User: The target is a TIGR00299 family protein from unclassified Candidatus Omnitrophota.

Target sequence: MRKKFLRDTIYVIETNIDDMSPVIYETVFEKLYSRGALEVFLTPVQMKKVRPGILLTALVPKNKLKKIAEVIFRETTSFGMRYYEAKRLKLLRKTGEKKEKLGKMRVNKGYIGKELVKISPEYNDCRKIASKKNIPLHEFLS

Starting minibinder: DDEGDIELVRKLKNPNLTAKVFRLPDGRLVAHFFLTNVSMEEAKRLSREVLRRWGLRLAPGAEIQPVALPGGNALPFSVRVEEA

Expert: Every structure and binding effect discussed here is computed, not measured.

User: Tell me whether the A84I mutant gains or loses affinity for the target.

Expert: Neither; predicted affinity is about unchanged. The binder's last residue, Ala84, only grazes target Tyr123 and Asn124, and isoleucine finds no lasting partner. The starting design remains the baseline.

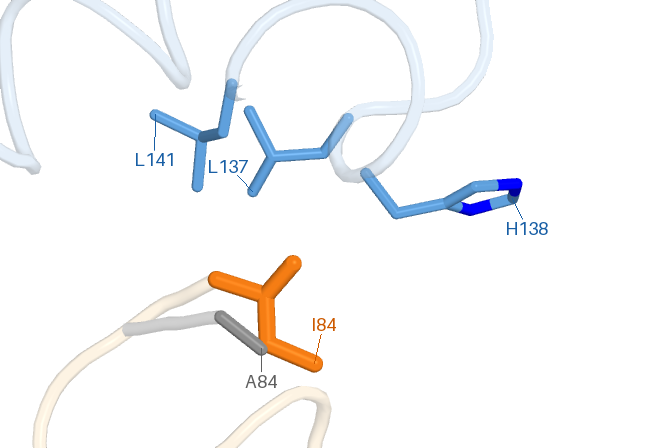
A84I near target Leu137, His138 and Leu141, with the old binder overlaid on the new pose (old side chain gray, new orange, target residues blue). The close-ups each come from a single predicted structure, whose polar contacts are dashed; a bond that most other predictions lack is treated as absent in the text.

User: Is V67F likely to strengthen binding?

Expert: No, it is predicted to weaken it. Binder loop residue Val67 rests against target Leu42 and Pro44, whereas the mutant cannot be placed reliably. The aromatic ring may be too bulky for that spot.

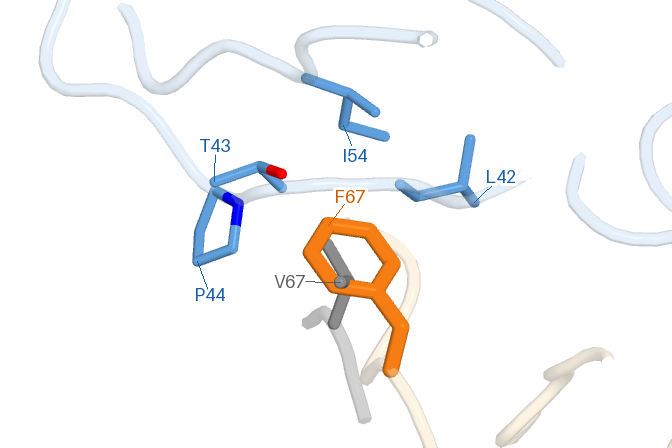
V67F with target Leu42, Thr43, Pro44 and Ile54.

User: I'm curious whether P70T/R80K/E83V leaves the target bound more firmly than the baseline does.

Expert: No, about as firmly, by prediction. Binder Pro70 lies against target Pro52 and Ile54, and binder Arg80 forms a salt bridge with target Glu39; their replacements only brush Pro52 and Glu39. Binder Val83 adds little contact. The pose shifts, and a new salt bridge from binder Lys20 to target Glu30 may offset the losses.

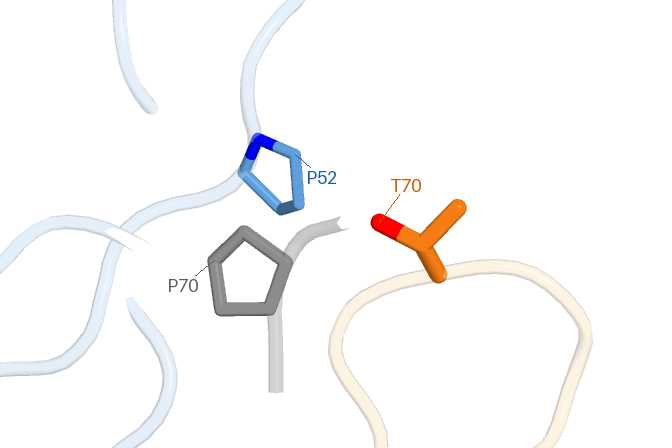
P70T with target Pro52, the old binder overlaid on the new pose.

User: Claim: D26N/R28K/F34Q binds better than the baseline. Agree or disagree?

Expert: Disagree; it is predicted to bind worse. In the baseline, binder Arg28 hydrogen-bonds to the backbone of target Leu38, binder Phe34 meets target Pro22, and binder Asp26 has no stable partner. The mutant's placement is uncertain, and no single substitution can be blamed.

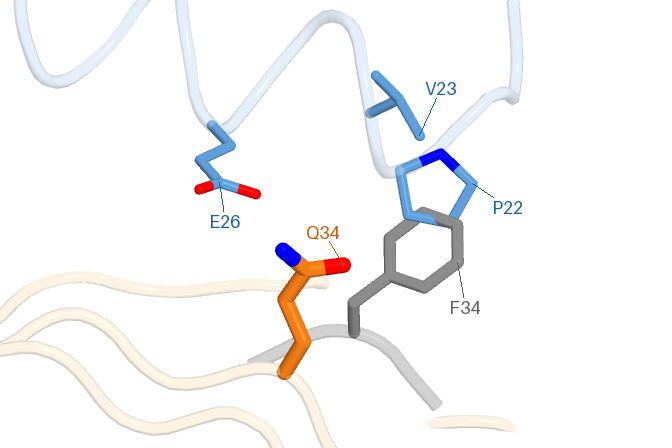
F34Q with target Pro22, Val23 and Glu26.

User: Good or bad for binding: I6G/N14V/P76I?

Expert: Good, with a large predicted gain, so this becomes the baseline. Binder Ile6 leans on target Ser34; in the shifted pose, Gly6 makes backbone-to-backbone hydrogen bonds with target Tyr33 and Ser34, perhaps because glycine lets the loop approach closely. On a binder strand, Pro76 skims target Phe29 and Leu42, while Ile76 sits against the rings of target Tyr25 and Phe29. Binder position 14 makes no lasting contact either way. This mutant alone cannot apportion the credit.

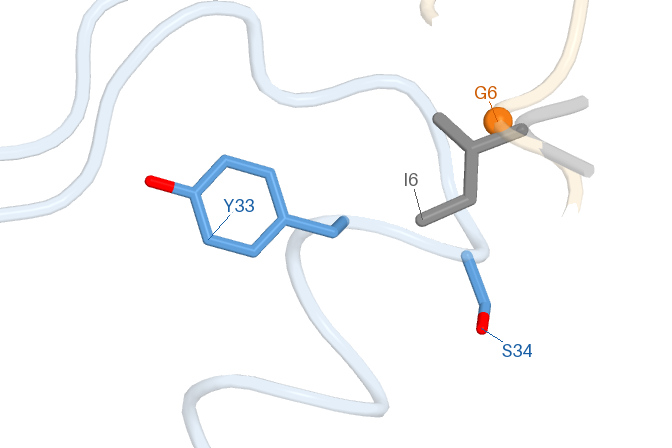
I6G with target Tyr33 and Ser34, the old binder overlaid on the new pose.

User: True or false: L69I would boost the binder's affinity.

Expert: False; predicted affinity stays level. Either hydrophobic isomer in this binder loop covers target Pro22, Tyr25 and Ile54, and the baseline keeps leucine.

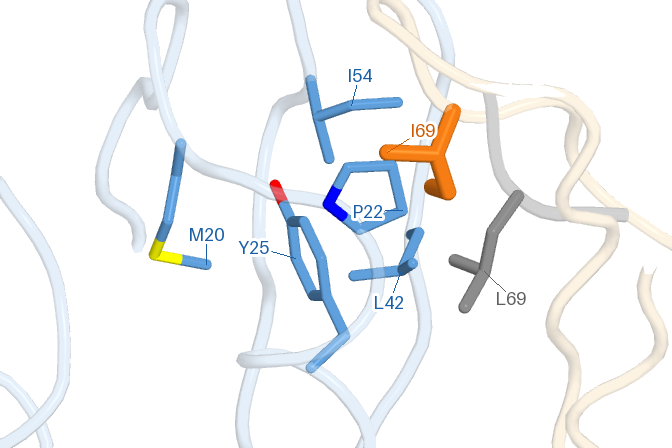
L69I with target Met20, Pro22, Tyr25, Leu42 and Ile54.

User: Tell me whether I76S gains or loses affinity.

Expert: It loses a great deal of predicted affinity. Binder Ile76 engages target Tyr25 and Phe29, but small, polar serine only grazes target Leu42. This suggests that the aromatic patch needs hydrophobic cover, and that Ile76 contributes to the earlier gain.

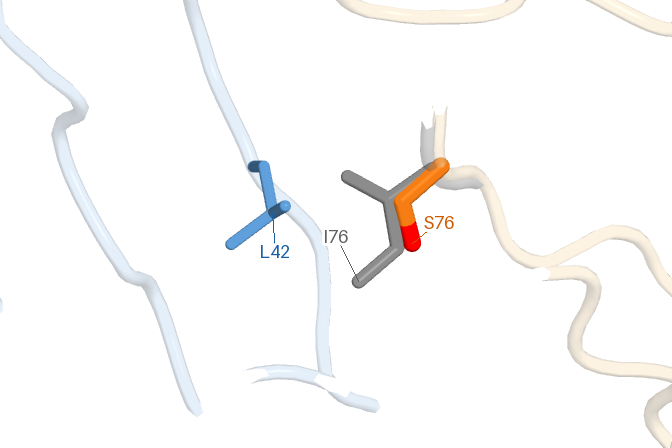
I76S with target Leu42, the old binder overlaid on the new pose.

User: Is R57V likely to strengthen binding?

Expert: No, it is predicted to be neutral. Binder strand residue Arg57 lies against target Glu122 but also near the positive target Arg106. Valine gives up most of the contact along with the repulsion, and the two effects may cancel.

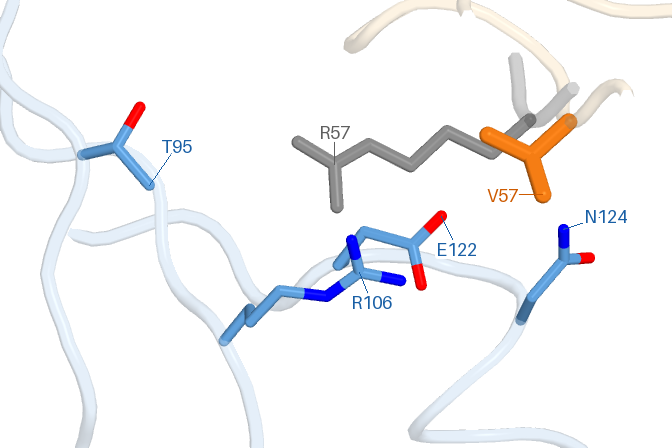
R57V with target Thr95, Arg106, Glu122 and Asn124.

User: Does F34R leave the target bound more firmly than the baseline does?

Expert: No, about as firmly in the model. Binder strand residue Phe34 spans target Pro22, Val23 and Glu26, while arginine keeps only Pro22. The pose shifts and the binder's N-terminal loop trades contacts, which may compensate.

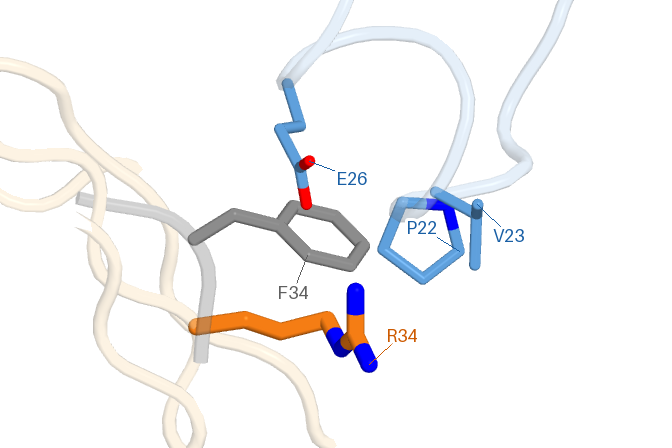
F34R with target Pro22, Val23 and Glu26.

User: Claim: R53S/L58N/A68W is a better binder than the baseline. Agree or disagree?

Expert: Disagree; it is predicted to be about equal. Serine drops the contact between binder helix residue Arg53 and target Phe140. Binder position 58 has no regular partner before or after, and Trp68 loses alanine's faint touch on target Ile54. These contacts appear dispensable.

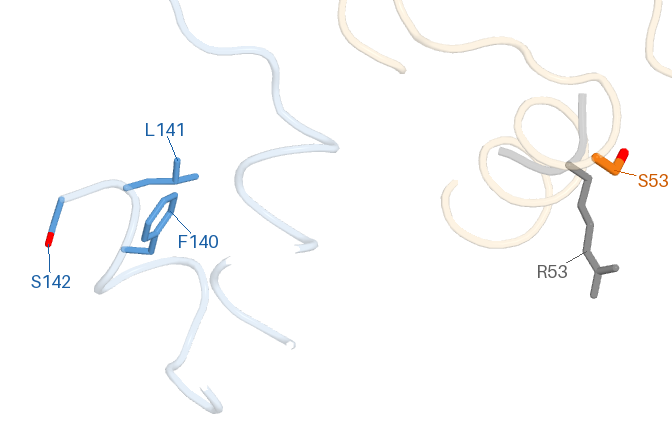
R53S with target Phe140, Leu141 and Ser142.

User: Good or bad for binding: G4D?

Expert: Bad, with a large predicted loss. The backbone of binder Gly4 hydrogen-bonds to target Lys64. Aspartate might seem a good match for lysine, yet the mutant has no dependable pose. The loop may need a conformation that glycine adopts more easily.

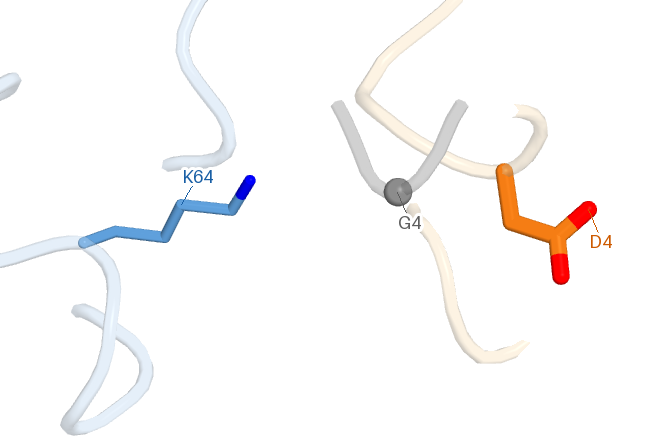
G4D with target Lys64, the mutant overlaid on the earlier design's pose.

User: True or false: L24E/R53S/E82Q would boost affinity.

Expert: False; predicted affinity falls sharply, and the mutant cannot be positioned with confidence. In the baseline, binder Leu24 contacts target Tyr33 and Leu38, binder Arg53 meets target Phe140, and binder Glu82 pairs with target Arg93. Since R53S is tolerated in an earlier combination, likelier causes are a charge against hydrophobic surface, the lost salt bridge, or both.

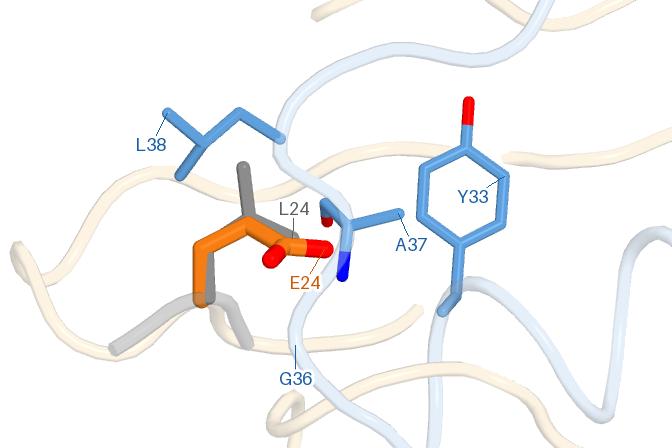
L24E with target Tyr33, Gly36, Ala37 and Leu38, the mutant overlaid on the earlier design's pose.

User: Tell me whether L24T gains or loses affinity.

Expert: It gains predicted affinity and becomes the baseline. Threonine keeps leucine's contact with target Leu38 but not with Tyr33. Elsewhere, binder Asp26, Glu49 and Ala74 pick up target Leu38, Phe140 and Pro22, respectively. A smaller, beta-branched residue suits a strand and may let the surfaces settle together.

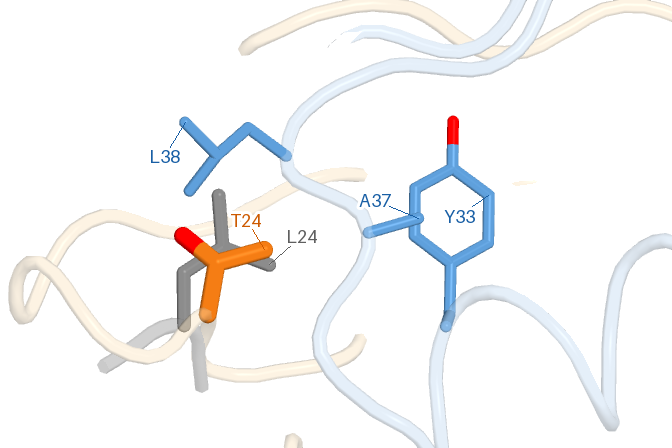
L24T with target Tyr33, Ala37 and Leu38.

User: Is G4R likely to strengthen binding?

Expert: No, it is predicted to weaken it greatly. Binder Gly4 now only brushes target Lys64, and arginine scarcely reaches target Ser34. The pose shifts, and the contacts gained with L24T disappear. With both charges failing here, glycine's small size or backbone freedom probably matters.

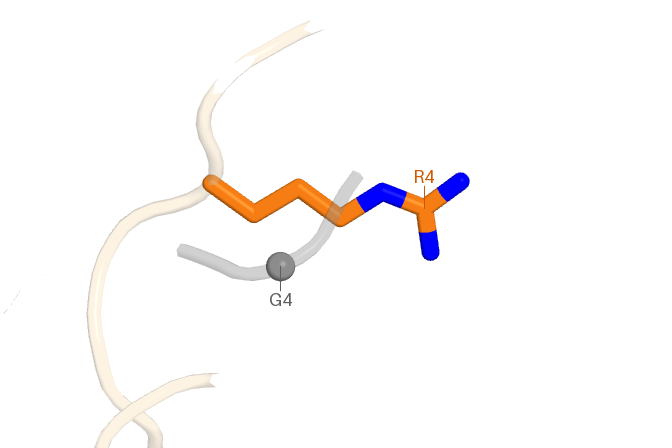
G4R, the old binder overlaid on the new pose, with no target residue close enough to draw.

User: I'm curious whether F34Q alone holds the target more firmly than the baseline does.

Expert: No, less firmly, by prediction. Glutamine touches target Pro22 and hydrogen-bonds to its backbone, but loses phenylalanine's contacts with target Val23 and Glu26 as the pose shifts. Arginine loses those too without penalty in the earlier baseline, so the contacts do not fully explain the drop.

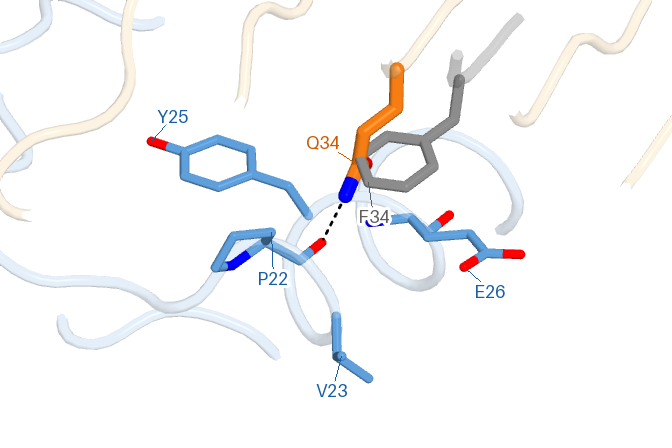
F34Q with target Pro22, Val23, Tyr25 and Glu26.

User: Claim: D5F binds better than the baseline. Agree or disagree?

Expert: Disagree; it is predicted to bind far worse. Binder loop residue Asp5 lies against target Arg35 and forms salt bridges with target Lys64 and Lys67. Phenylalanine rests on target Ser34 and Arg35 in a shifted pose but cannot pair with the lysines. This positive patch apparently favors an acid.

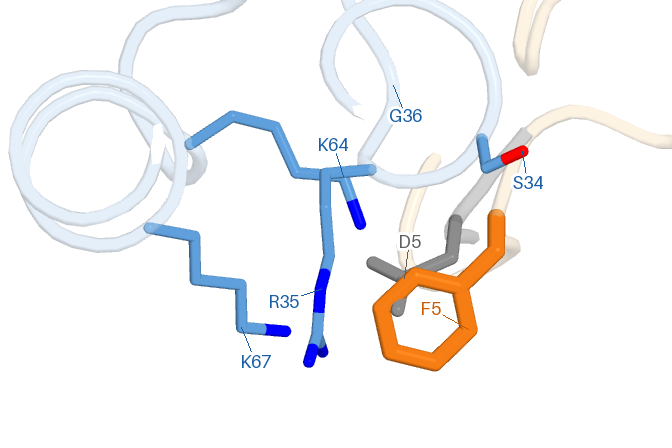
D5F with target Ser34, Arg35, Gly36, Lys64 and Lys67.

User: Good or bad for binding: F22L/L56K/P70D?

Expert: Bad, according to the prediction. Binder strand residue Phe22 covers target Glu30 and Tyr33, while leucine reaches only Glu30. As the pose shifts, binder position 70 exchanges target Pro52 and Ile54 for Pro22, and binder position 56 still has no firm contact. Lost nonpolar packing is a plausible cause, but the substitutions cannot be separated.

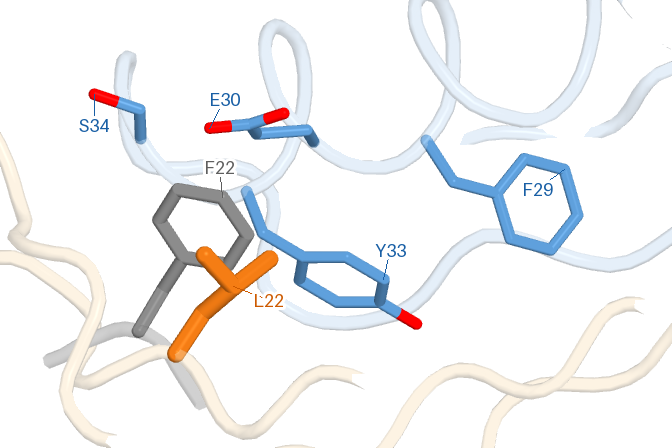
F22L with target Phe29, Glu30, Tyr33 and Ser34.

User: True or false: K20L would boost affinity.

Expert: False; predicted affinity drops steeply. From its strand, binder Lys20 forms salt bridges with target Glu26 and Glu30. Leucine merely skims target Glu26 and Phe29, and the binder takes a different pose, suggesting that the charge pairing holds it in register on this helix.

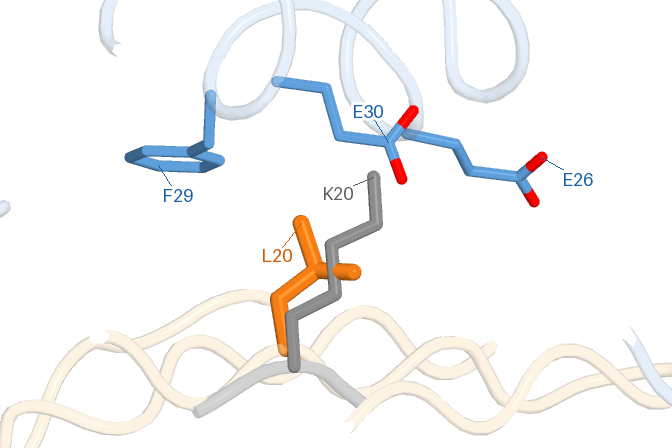
K20L with target Glu26, Phe29 and Glu30, the old binder overlaid on the new pose.

User: Tell me whether H32V gains or loses affinity.

Expert: It gains predicted affinity and becomes the baseline. Binder His32 contacts target Phe29, whereas valine meets both Phe29 and Tyr33, and binder Thr24 now reaches that tyrosine too. A compact, nonpolar strand residue probably fits these rings better than polar histidine. The gain comes even though the binder's helix loses contacts with target Phe140.

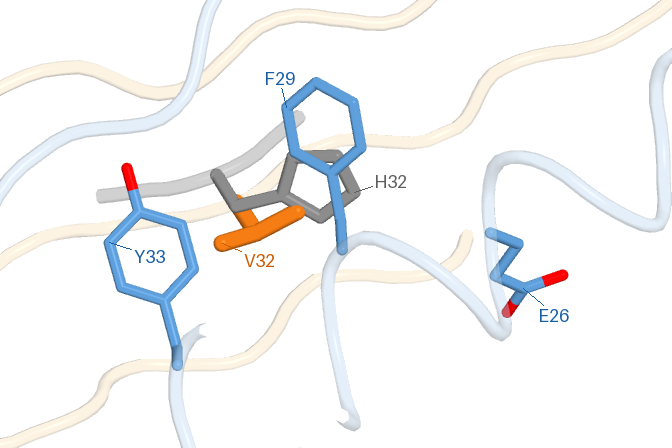
H32V with target Glu26, Phe29 and Tyr33.

User: Which design is best overall?

Expert: The one carrying I6G/N14V/L24T/H32V/P76I. It is predicted to bind far better than the start, and its interface is modelled with confidence.

Final sequence: DDEGDGELVRKLKVPNLTAKVFRTPDGRLVAVFFLTNVSMEEAKRLSREVLRRWGLRLAPGAEIQPVALPGGNALIFSVRVEEA

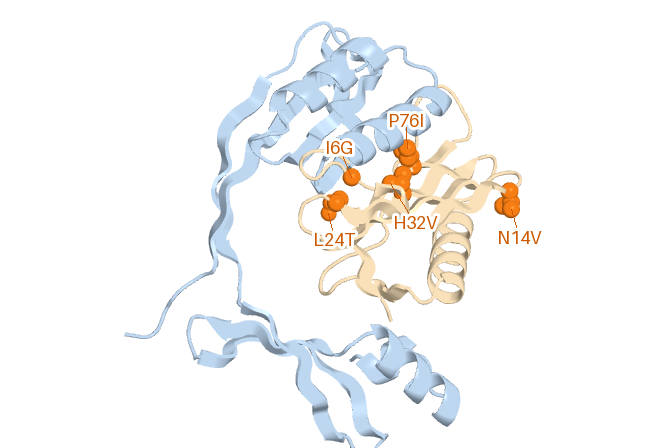
The whole final complex, target pale blue and binder pale orange, with side chains that differ from the start as orange spheres.

User: What does this target want from a binder?

Expert: The predictions favor a sheet laid against target Tyr25, Phe29 and Tyr33, with branched hydrophobic residues at binder positions 32 and 76, threonine at 24, and possibly an aromatic ring at 22. Alongside, binder Phe34 and Leu69 cover target Pro22, though arginine and isoleucine, respectively, are tolerated, and binder Val67 fits target Leu42 and Pro44.

Around that core, they favor complementary charges: binder Lys20 facing the target's acidic helix at Glu30, and binder Asp5 facing target Lys64 and Lys67. Glycine is preferred at binder position 4, and perhaps at 6, whose backbone bonds to target Ser34.

They disfavor replacing either charge with a hydrophobic residue, as well as a charged side chain at binder position 4, glutamine at 34, phenylalanine at 67 and serine at 76. The substitutions at peripheral positions 57 and 84 make little predicted difference.